Researcher: The target is a carboxypeptidase regulatory-like domain-containing protein from Variovorax: MSDKFDARAPWDASFAARLPGKLLLVGLTYLDADGKLIDKQQIFGRIMSATPRDGISLRLEGRRTGERYSLPPDTRAFRKVRPGQYRLHATGEVVVDPDYTVTFTIQKQARRPPATIH

The starting nanobody, numbered sequentially, is: EVQLVESGGGLVRAGGSLRLSCAASLRTDGSYIDATGWFRQDPGKEREFVAAIRGSGGDKSYPDSVKGRFTISKDNARNAVYLQMNNLKPEDTAVYYCAVLVWYFASGKIRYYWGQGTQVTVSS

Structure prediction before any mutation:
């Protein structure tokens, strides 16, 4: 439709075509409505597909092995990482030689506040 | 669900400036603003794309009609987006709408949300 964001930031199709099979380390930072940190999570897995319509599909590994997870179609968030062992702070899991890392900042729904007390 | 509130519209003489604000209130767990944009519309006409900014402050895009005069920016901590409009012309007169694309991690889906609009009037 003519009122949609057809001018989305350019999808890097050649980069995206190289993503399937790659090992991705994902950082998720959760903020409340005021922008304060609520939580940080790390997940990792193999990229199964990467399209502008459906985003980046992962099959998770480690403690969440076999689980599917979808990421936004934002190829510019990806950063190449040096080979090595990366220990996940919250779980103690070790990710060996991830190909890329990506971080998303996520708005977590704030609960409706109670009535104002003076 | 997402609520958008535009502000900063008004009456200005040609050559003047205005700054529009769009504040987003995200109420659903696991949401991520994938893109924010501004559109404008005169009565009886189709909406016209004005500006967009993607993700965590990434790429900006503008049509030629406003390039060099309008600047979009965002404050990620407050989920707020701004449109600085300089060197305004009478043909910039319109209702300006903020829109967001929101990615929902639980479903892997994108949803579009629109504000109610704010009037900008540029007199000669």
């Amino acid at each position: 439709m003519s009122d949609k964001f057809d001018a989305r930031a350019p999808w890097d199709a050649s980069f995206a075509a190289r993503l399937p099979g790659k090992l991705l380390l994902v950082g998720l930072t959760y903020l409340d409505a005021d922008g304060k940190l609520i939580d940080k999570q790390q997940i990792f897995g193999r990229i199964m597909s990467a399209t502008p319509r459906d985003g980046i599909s992962l099959r998770l590994e480690g403690r969440r092995t076999g689980e599917r997870y979808s990421l936004p179609p934002d190829t510019r968030a990806f950063r190449k990482v040096r080979p090595g062992q990366y220990r996940l702070h919250a779980t103690g899991e070790v990710v060996v030689d991830p190909d890329y890392t990506v971080t998303f900042t996520i708005q977590k729904q704030a609960r409706r506040p109670p009535a104002t007390i003076h | 669900e997402v609520q958008l509130v535009e502000s900063g519209g008004g009456l200005v003489r040609a050559g003047g400036s205005l700054r529009l604000s769009c504040a987003a209130s995200l109420r659903t767990d696991g949401s991520y603003i994938d893109a924010t944009g501004w559109f404008r519309q005169d009565p009886g006409k189709e909406r016209e794309f004005v500006a967009a900014i993607r993700g965590s402050g990434g790429d900006k895009s503008y049509p030629d009609s406003v390039k060099g005069r309008f600047t979009i920016s965002k404050d990620n901590a407050r989920n707020a987006v701004y449109l600085q409009m300089n060197n305004l012309k009478p043909e910039d007169t319109a209702v300006y709408y903020c829109a967001v694309l929101v990615w929902y991690f639980a479903s892997g889906k994108i949803r579009y949300y629109w504000g109610q609009g704010t009037q900008v009037t540029v007199s000669s």

How does it sit?

Modeller: CDR1 lies along target Gln107 and Lys108, CDR2 reaches Arg8 and Arg76, and CDR3 covers the stretch from Tyr69 to Pro73. Framework and CDR residues meet around target Phe5. All structures and outcomes here are computed, not measured.

Researcher: Binder Thr28 grazes target Gln107 and Gln109, while binder Phe105 packs against Tyr69, Leu71, Pro72, Phe104 and Ile106. Does T28M with F105N enhance binding?

Modeller: No, predicted binding falls sharply, with no reliable pose. Asparagine probably suits that hydrophobic patch poorly, though either substitution could contribute.

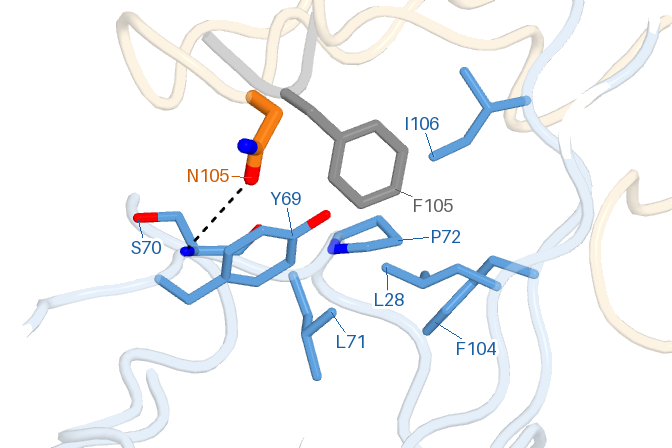
F105N near target Tyr69, Leu71 and Ile106, with the old side chain gray, the new orange and target residues blue. The close-ups each come from a single predicted structure, whose polar contacts are dashed; the text counts only contacts that most of the models share.

Researcher: Binder Trp103 rests on target Ser70 through Pro73. If I introduce W103Y, does binding go down?

Modeller: Yes, it is predicted to drop, and the placement becomes uncertain. Tyrosine's single ring likely covers less of this proline-rich surface.

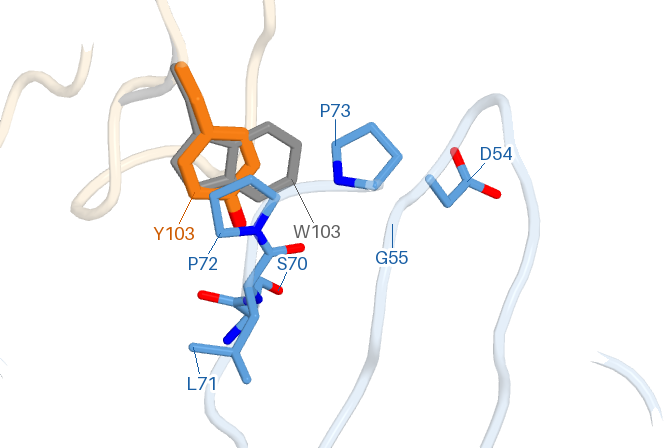
W103Y beside target Ser70 through Pro73.

Researcher: Binder Arg27 brushes target Gln109, Phe105 fills the hydrophobic patch, and Tyr112 contacts target Lys4 and Phe5. Say whether R27H, F105R and Y112H together raise binding.

Modeller: They don't; predicted binding is far lower, without a dependable pose. Charge in the patch is a plausible cause, though not isolated.

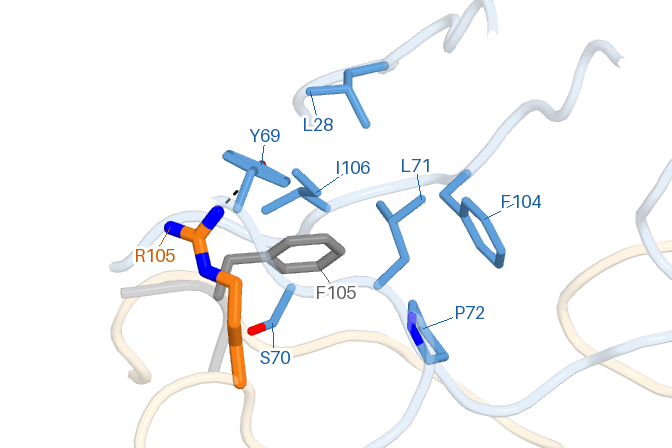
F105R near target Tyr69, Leu71 and Ile106.

Researcher: Binder Asp29 touches target Lys108, Gly37 skims Phe5, and Asp59 forms a salt bridge with Arg76. Do D29N, G37E and D59N make the binder stick better?

Modeller: No, the prediction is much worse, and no clear pose emerges. Neutralizing two acids near basic residues may hurt, as may crowding target Phe5 with glutamate.

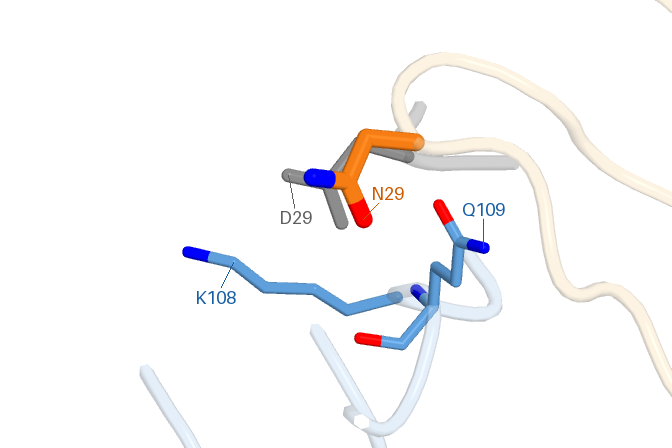
D29N overlaid on the parent's pose, near target Lys108 and Gln109.

Researcher: What's the verdict on D59P with W103F, at the Arg76 bridge and the target's proline surface?

Modeller: Unfavorable: weaker predicted binding and an unsettled pose. Proline cannot form the bridge and phenylalanine is smaller than tryptophan, so both may matter.

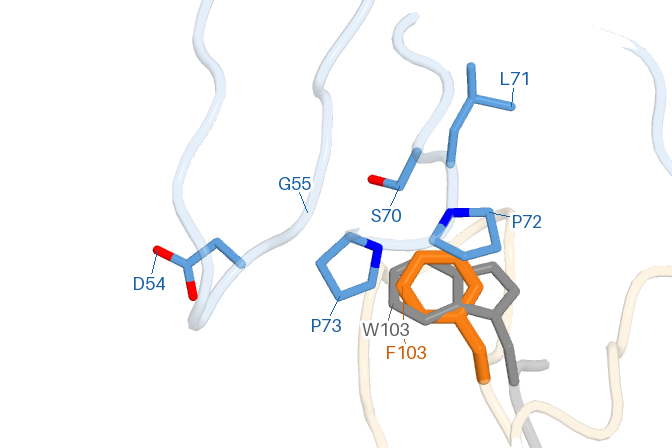
W103F beside target Ser70 through Pro73.

Researcher: Binder Trp103 and Phe105 share target Leu71 and Pro72. Does W103R with F105W enhance binding?

Modeller: No, it greatly reduces predicted binding and leaves the pose unresolved. Arginine may lose the ring packing, or tryptophan may overfill the patch.

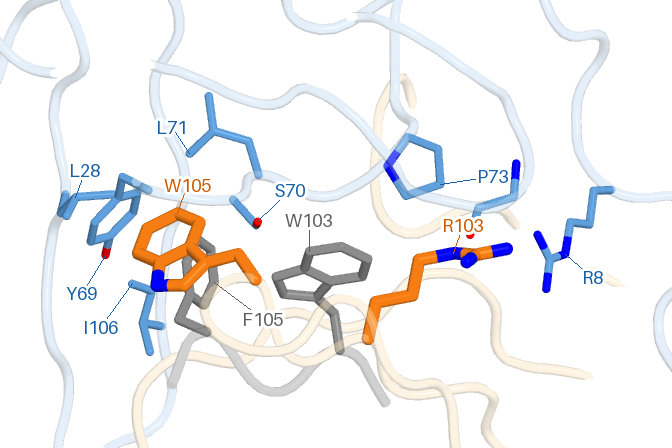
W103R and F105W overlaid on the parent's pose, near target Tyr69, Leu71 and Pro73.

Researcher: If I introduce only W103T over those target prolines, does binding go down?

Modeller: Yes, steeply in the prediction, with no trustworthy placement. Threonine fares worse than tyrosine, suggesting this site wants a broad aromatic face.

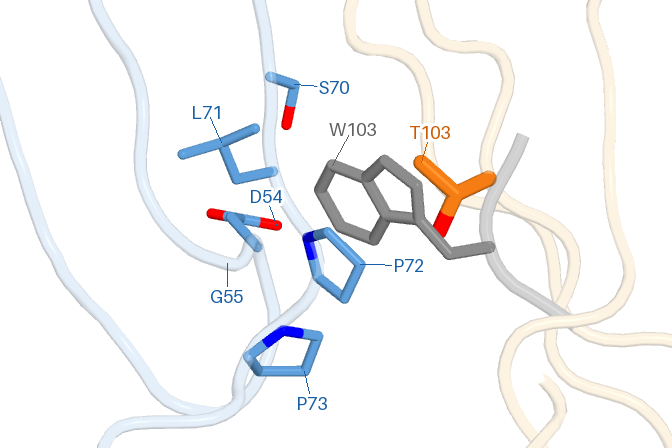
W103T beside target Ser70 through Pro73.

Researcher: Binder Gly55 only just reaches target Asp74. Say whether G55L raises binding.

Modeller: It doesn't; predicted binding is lower and the pose uncertain. That faint contact explains little, but the loop may need glycine's flexibility or small size.

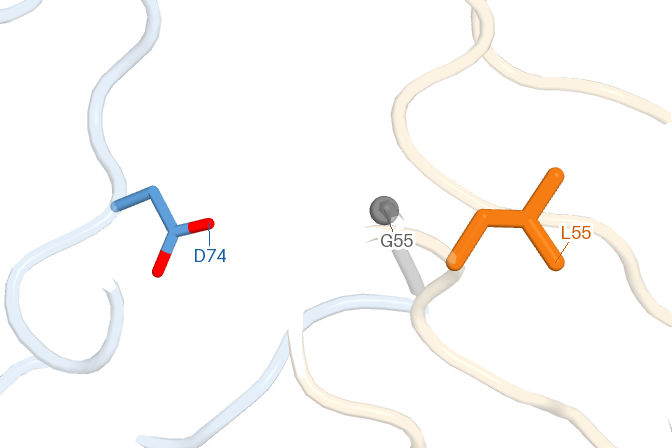
G55L beside target Asp74.

Researcher: Binder Ala35 and Tyr112 contact target Phe5. Binder Arg54 lies against target Ala9 and like-charged Arg8, and hydrogen-bonds to Pro73's backbone. Do A35I, R54S and Y112D improve things?

Modeller: No, modelled binding worsens, with no firm pose. Disturbed packing around target Phe5 is one possibility among several.

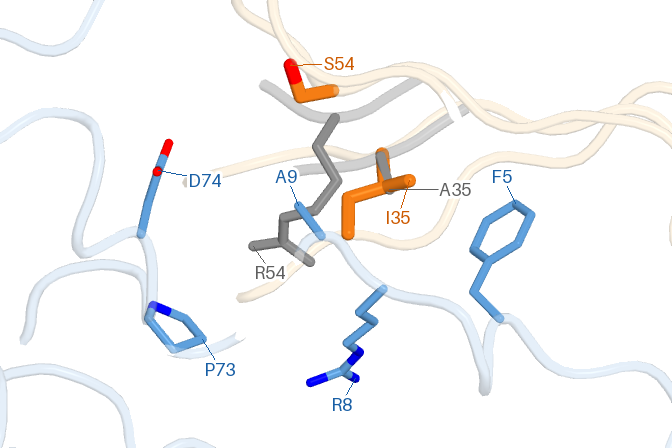
R54S and A35I overlaid on the parent's pose, near target Phe5, Arg8 and Pro73.

Researcher: Binder Arg27, Asp29 and Gly37 border target Gln109, Lys108 and Phe5 respectively. What's the verdict on R27P, D29E and G37S?

Modeller: Unfavorable: weaker predicted binding, without a convincing pose. The acid is retained, so altered CDR1 shape might be responsible.

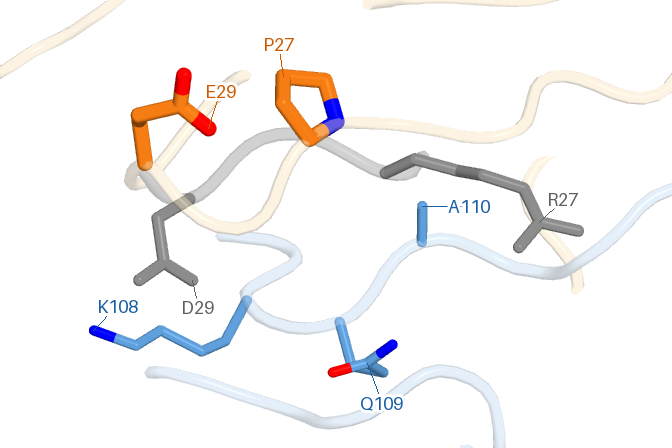
R27P and D29E near target Lys108 and Gln109.

Researcher: Binder Thr28 grazes the target glutamines, while binder Tyr32 packs on Pro72 and Phe104 and hydrogen-bonds to Asp74. Does T28I with Y32E enhance binding?

Modeller: No, it reduces predicted binding, and the placement is unclear. Glutamate removes a ring and brings negative charge toward target Asp74, a likely but unseparated cause.

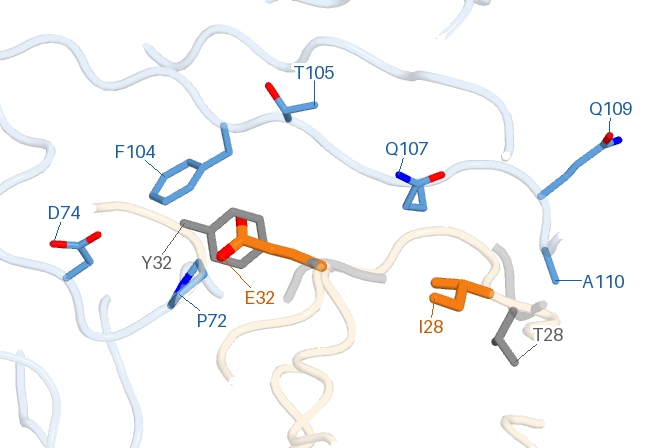
T28I and Y32E near target Pro72, Asp74, Phe104 and Gln107.

Researcher: Binder Lys60 has no steady target contact. If I introduce K60T, does binding go down?

Modeller: No, it goes up in the prediction, and this candidate becomes the parent. Thr60 just brushes target Pro10, but binder Ser61 now packs there and hydrogen-bonds to Arg8's backbone. Binder Tyr112 gains target Ser2, while Trp114 loses Asp3. Removing a positive charge may help CDR2 settle near the target's arginines.

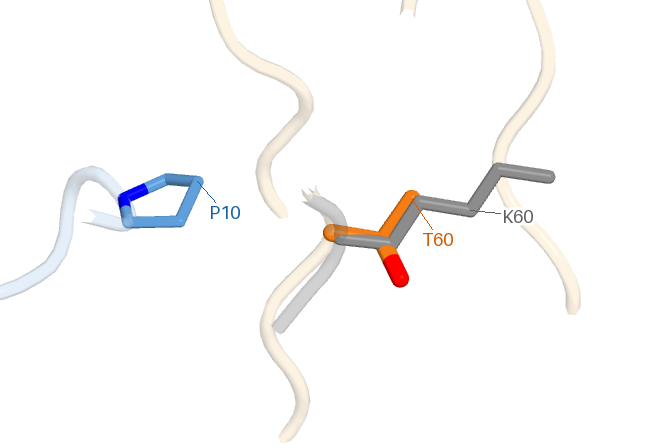
K60T beside target Pro10, with the old binder overlaid on the new pose.

Researcher: Binder Asp59 now packs on target Pro10 and Arg76, keeping its bridge. Say whether D59E raises binding.

Modeller: It doesn't; it lowers predicted binding. The bridge survives, but the packing goes and the pose shifts. Binder Arg54 gains a salt bridge to target Asp74, while binder Tyr32 loses its hydrogen bond there. The longer acid probably upsets the spacing.

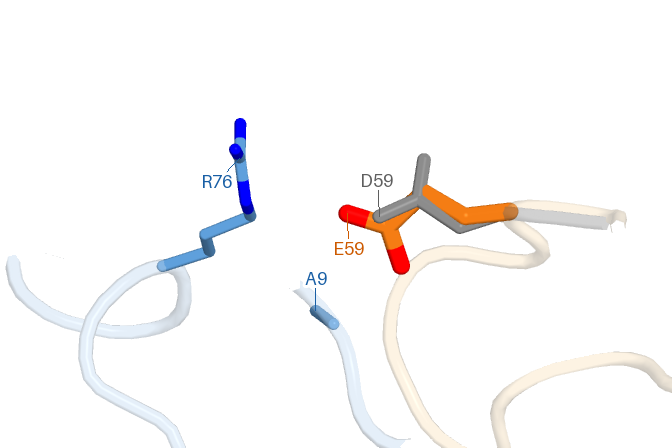
D59E near target Ala9 and Arg76, with the old binder overlaid on the new pose.

Researcher: The parent's Arg54 hydrogen-bonds to the backbones of target Pro10 and Pro73, and packs on Pro10 and Asp74. Does R54S alone make it stick better?

Modeller: No, predicted binding is far worse, with no reliable pose. Serine is presumably too short to span those contacts, which this parent seems to need.

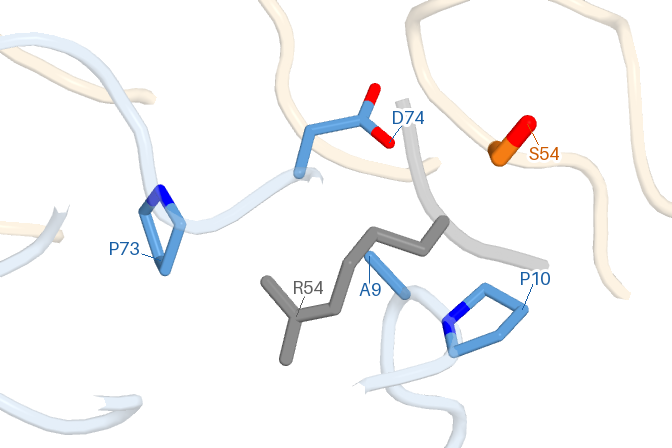
R54S near target Pro10, Pro73 and Asp74.

Researcher: Binder Gly30 pairs backbones with target Gln107, Asp34 rests on Pro73, and Arg54 spans Pro10 and Pro73. What's the verdict on G30D, D34V and R54S together?

Modeller: Favorable: stronger predicted binding, making this the parent. Asp30 keeps the backbone pairing and adds a salt bridge to target Lys108, while Val34 offers Pro73 a nonpolar surface. Binder Asp29 gains packing on target Gln109. Ser54 retains only Pro10 packing, and binder Ser61 loses its contacts. Since R54S alone hurts, its companions apparently compensate, though their shares are unknown.

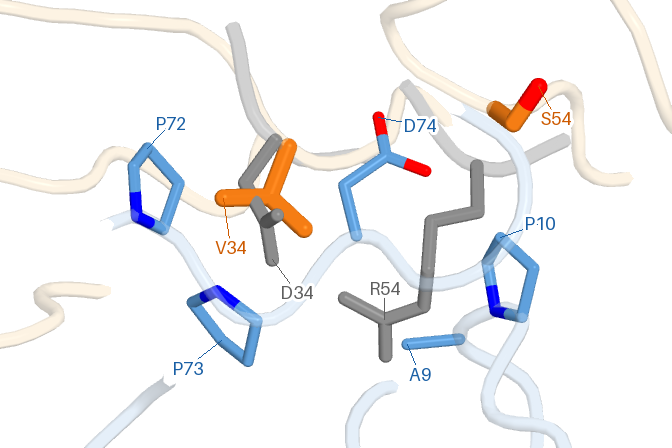
R54S and D34V near target Pro10, Pro73 and Asp74.

Researcher: Binder Val34 sits on target Pro73, while Tyr112 packs on Phe5 and Asp6 and hydrogen-bonds to the latter. Does V34P with Y112F enhance binding?

Modeller: No, predicted binding falls heavily and the pose shifts. Pro34 has no steady contact, and Phe112 touches target Met1 and Phe5 without the hydrogen bond. CDR1 loses bonds to target Gln107 and Gln109, despite small CDR3 gains. Proline may distort CDR1, but the missing hydroxyl could also matter.

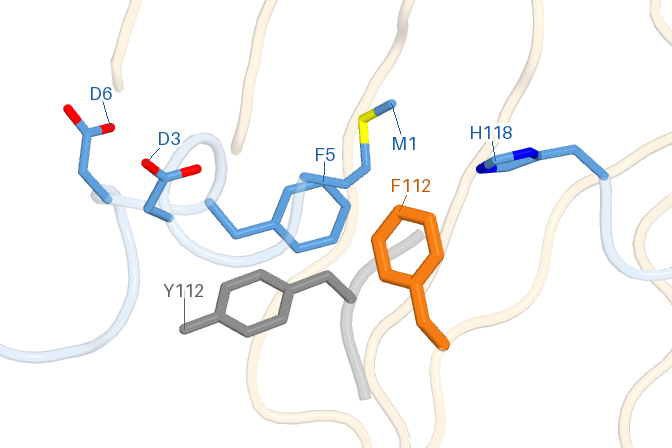
Y112F near target Met1, Phe5 and Asp6.

Researcher: Binder Ser31 pairs backbones with target Gln107, and Ala99 touches Phe5. If I introduce S31T with A99F, does binding go down?

Modeller: No, it is predicted to rise, and both substitutions are kept. Thr31 preserves the pairing and Phe99 packs on target Phe5, which binder Ala35 leaves. Binder Asp29 gains a salt bridge to target Lys108. Aromatic packing or a steadier CDR1 could explain the gain.

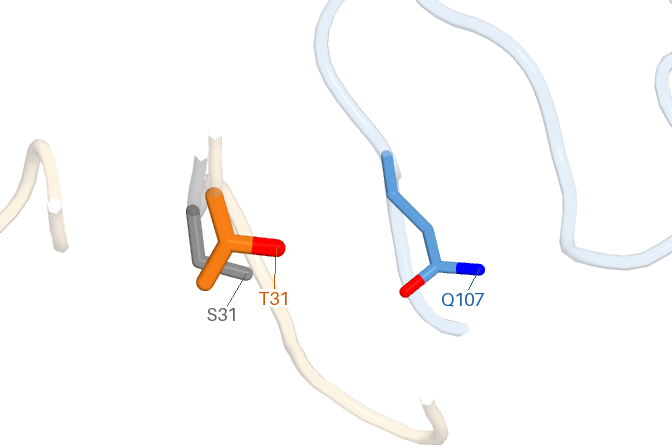
S31T beside target Gln107.

Researcher: Which design is best overall?

Modeller: That last candidate, carrying G30D, S31T, D34V, R54S, K60T and A99F: EVQLVESGGGLVRAGGSLRLSCAASLRTDDTYIVATGWFRQDPGKEREFVAAISGSGGDTSYPDSVKGRFTISKDNARNAVYLQMNNLKPEDTAVYYCFVLVWYFASGKIRYYWGQGTQVTVSS

Its predicted binding is far better than the start's, although the modelled interface is only moderately confident.

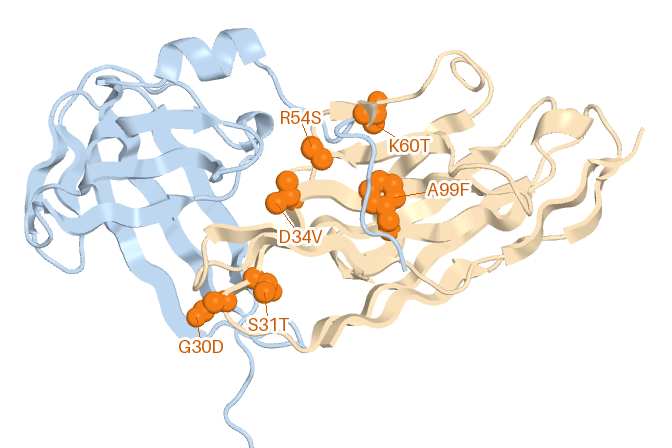
The final complex, with the target pale blue, the binder pale orange and side chains differing from the start as orange spheres.

Researcher: What does this target want from a binder?

Modeller: The predictions favor tryptophan at binder position 103 over target Ser70 through Pro73, phenylalanine at 105 against Tyr69 and Ile106, and tyrosine at 32 reaching Asp74. They favor a short acid at 59 for target Arg76, and threonine over lysine at 60. With less direct evidence, they favor acids at 29 and 30 for target Lys108, backbone pairing with Gln107, valine at 34 on Pro73, and phenylalanine at 99 on Phe5.

They argue against shrinking binder Trp103, enlarging Gly55, lengthening Asp59, or dropping Arg54 without compensation. Polar residues at 105 and prolines in CDR1 also look unpromising, though they appear only alongside other substitutions.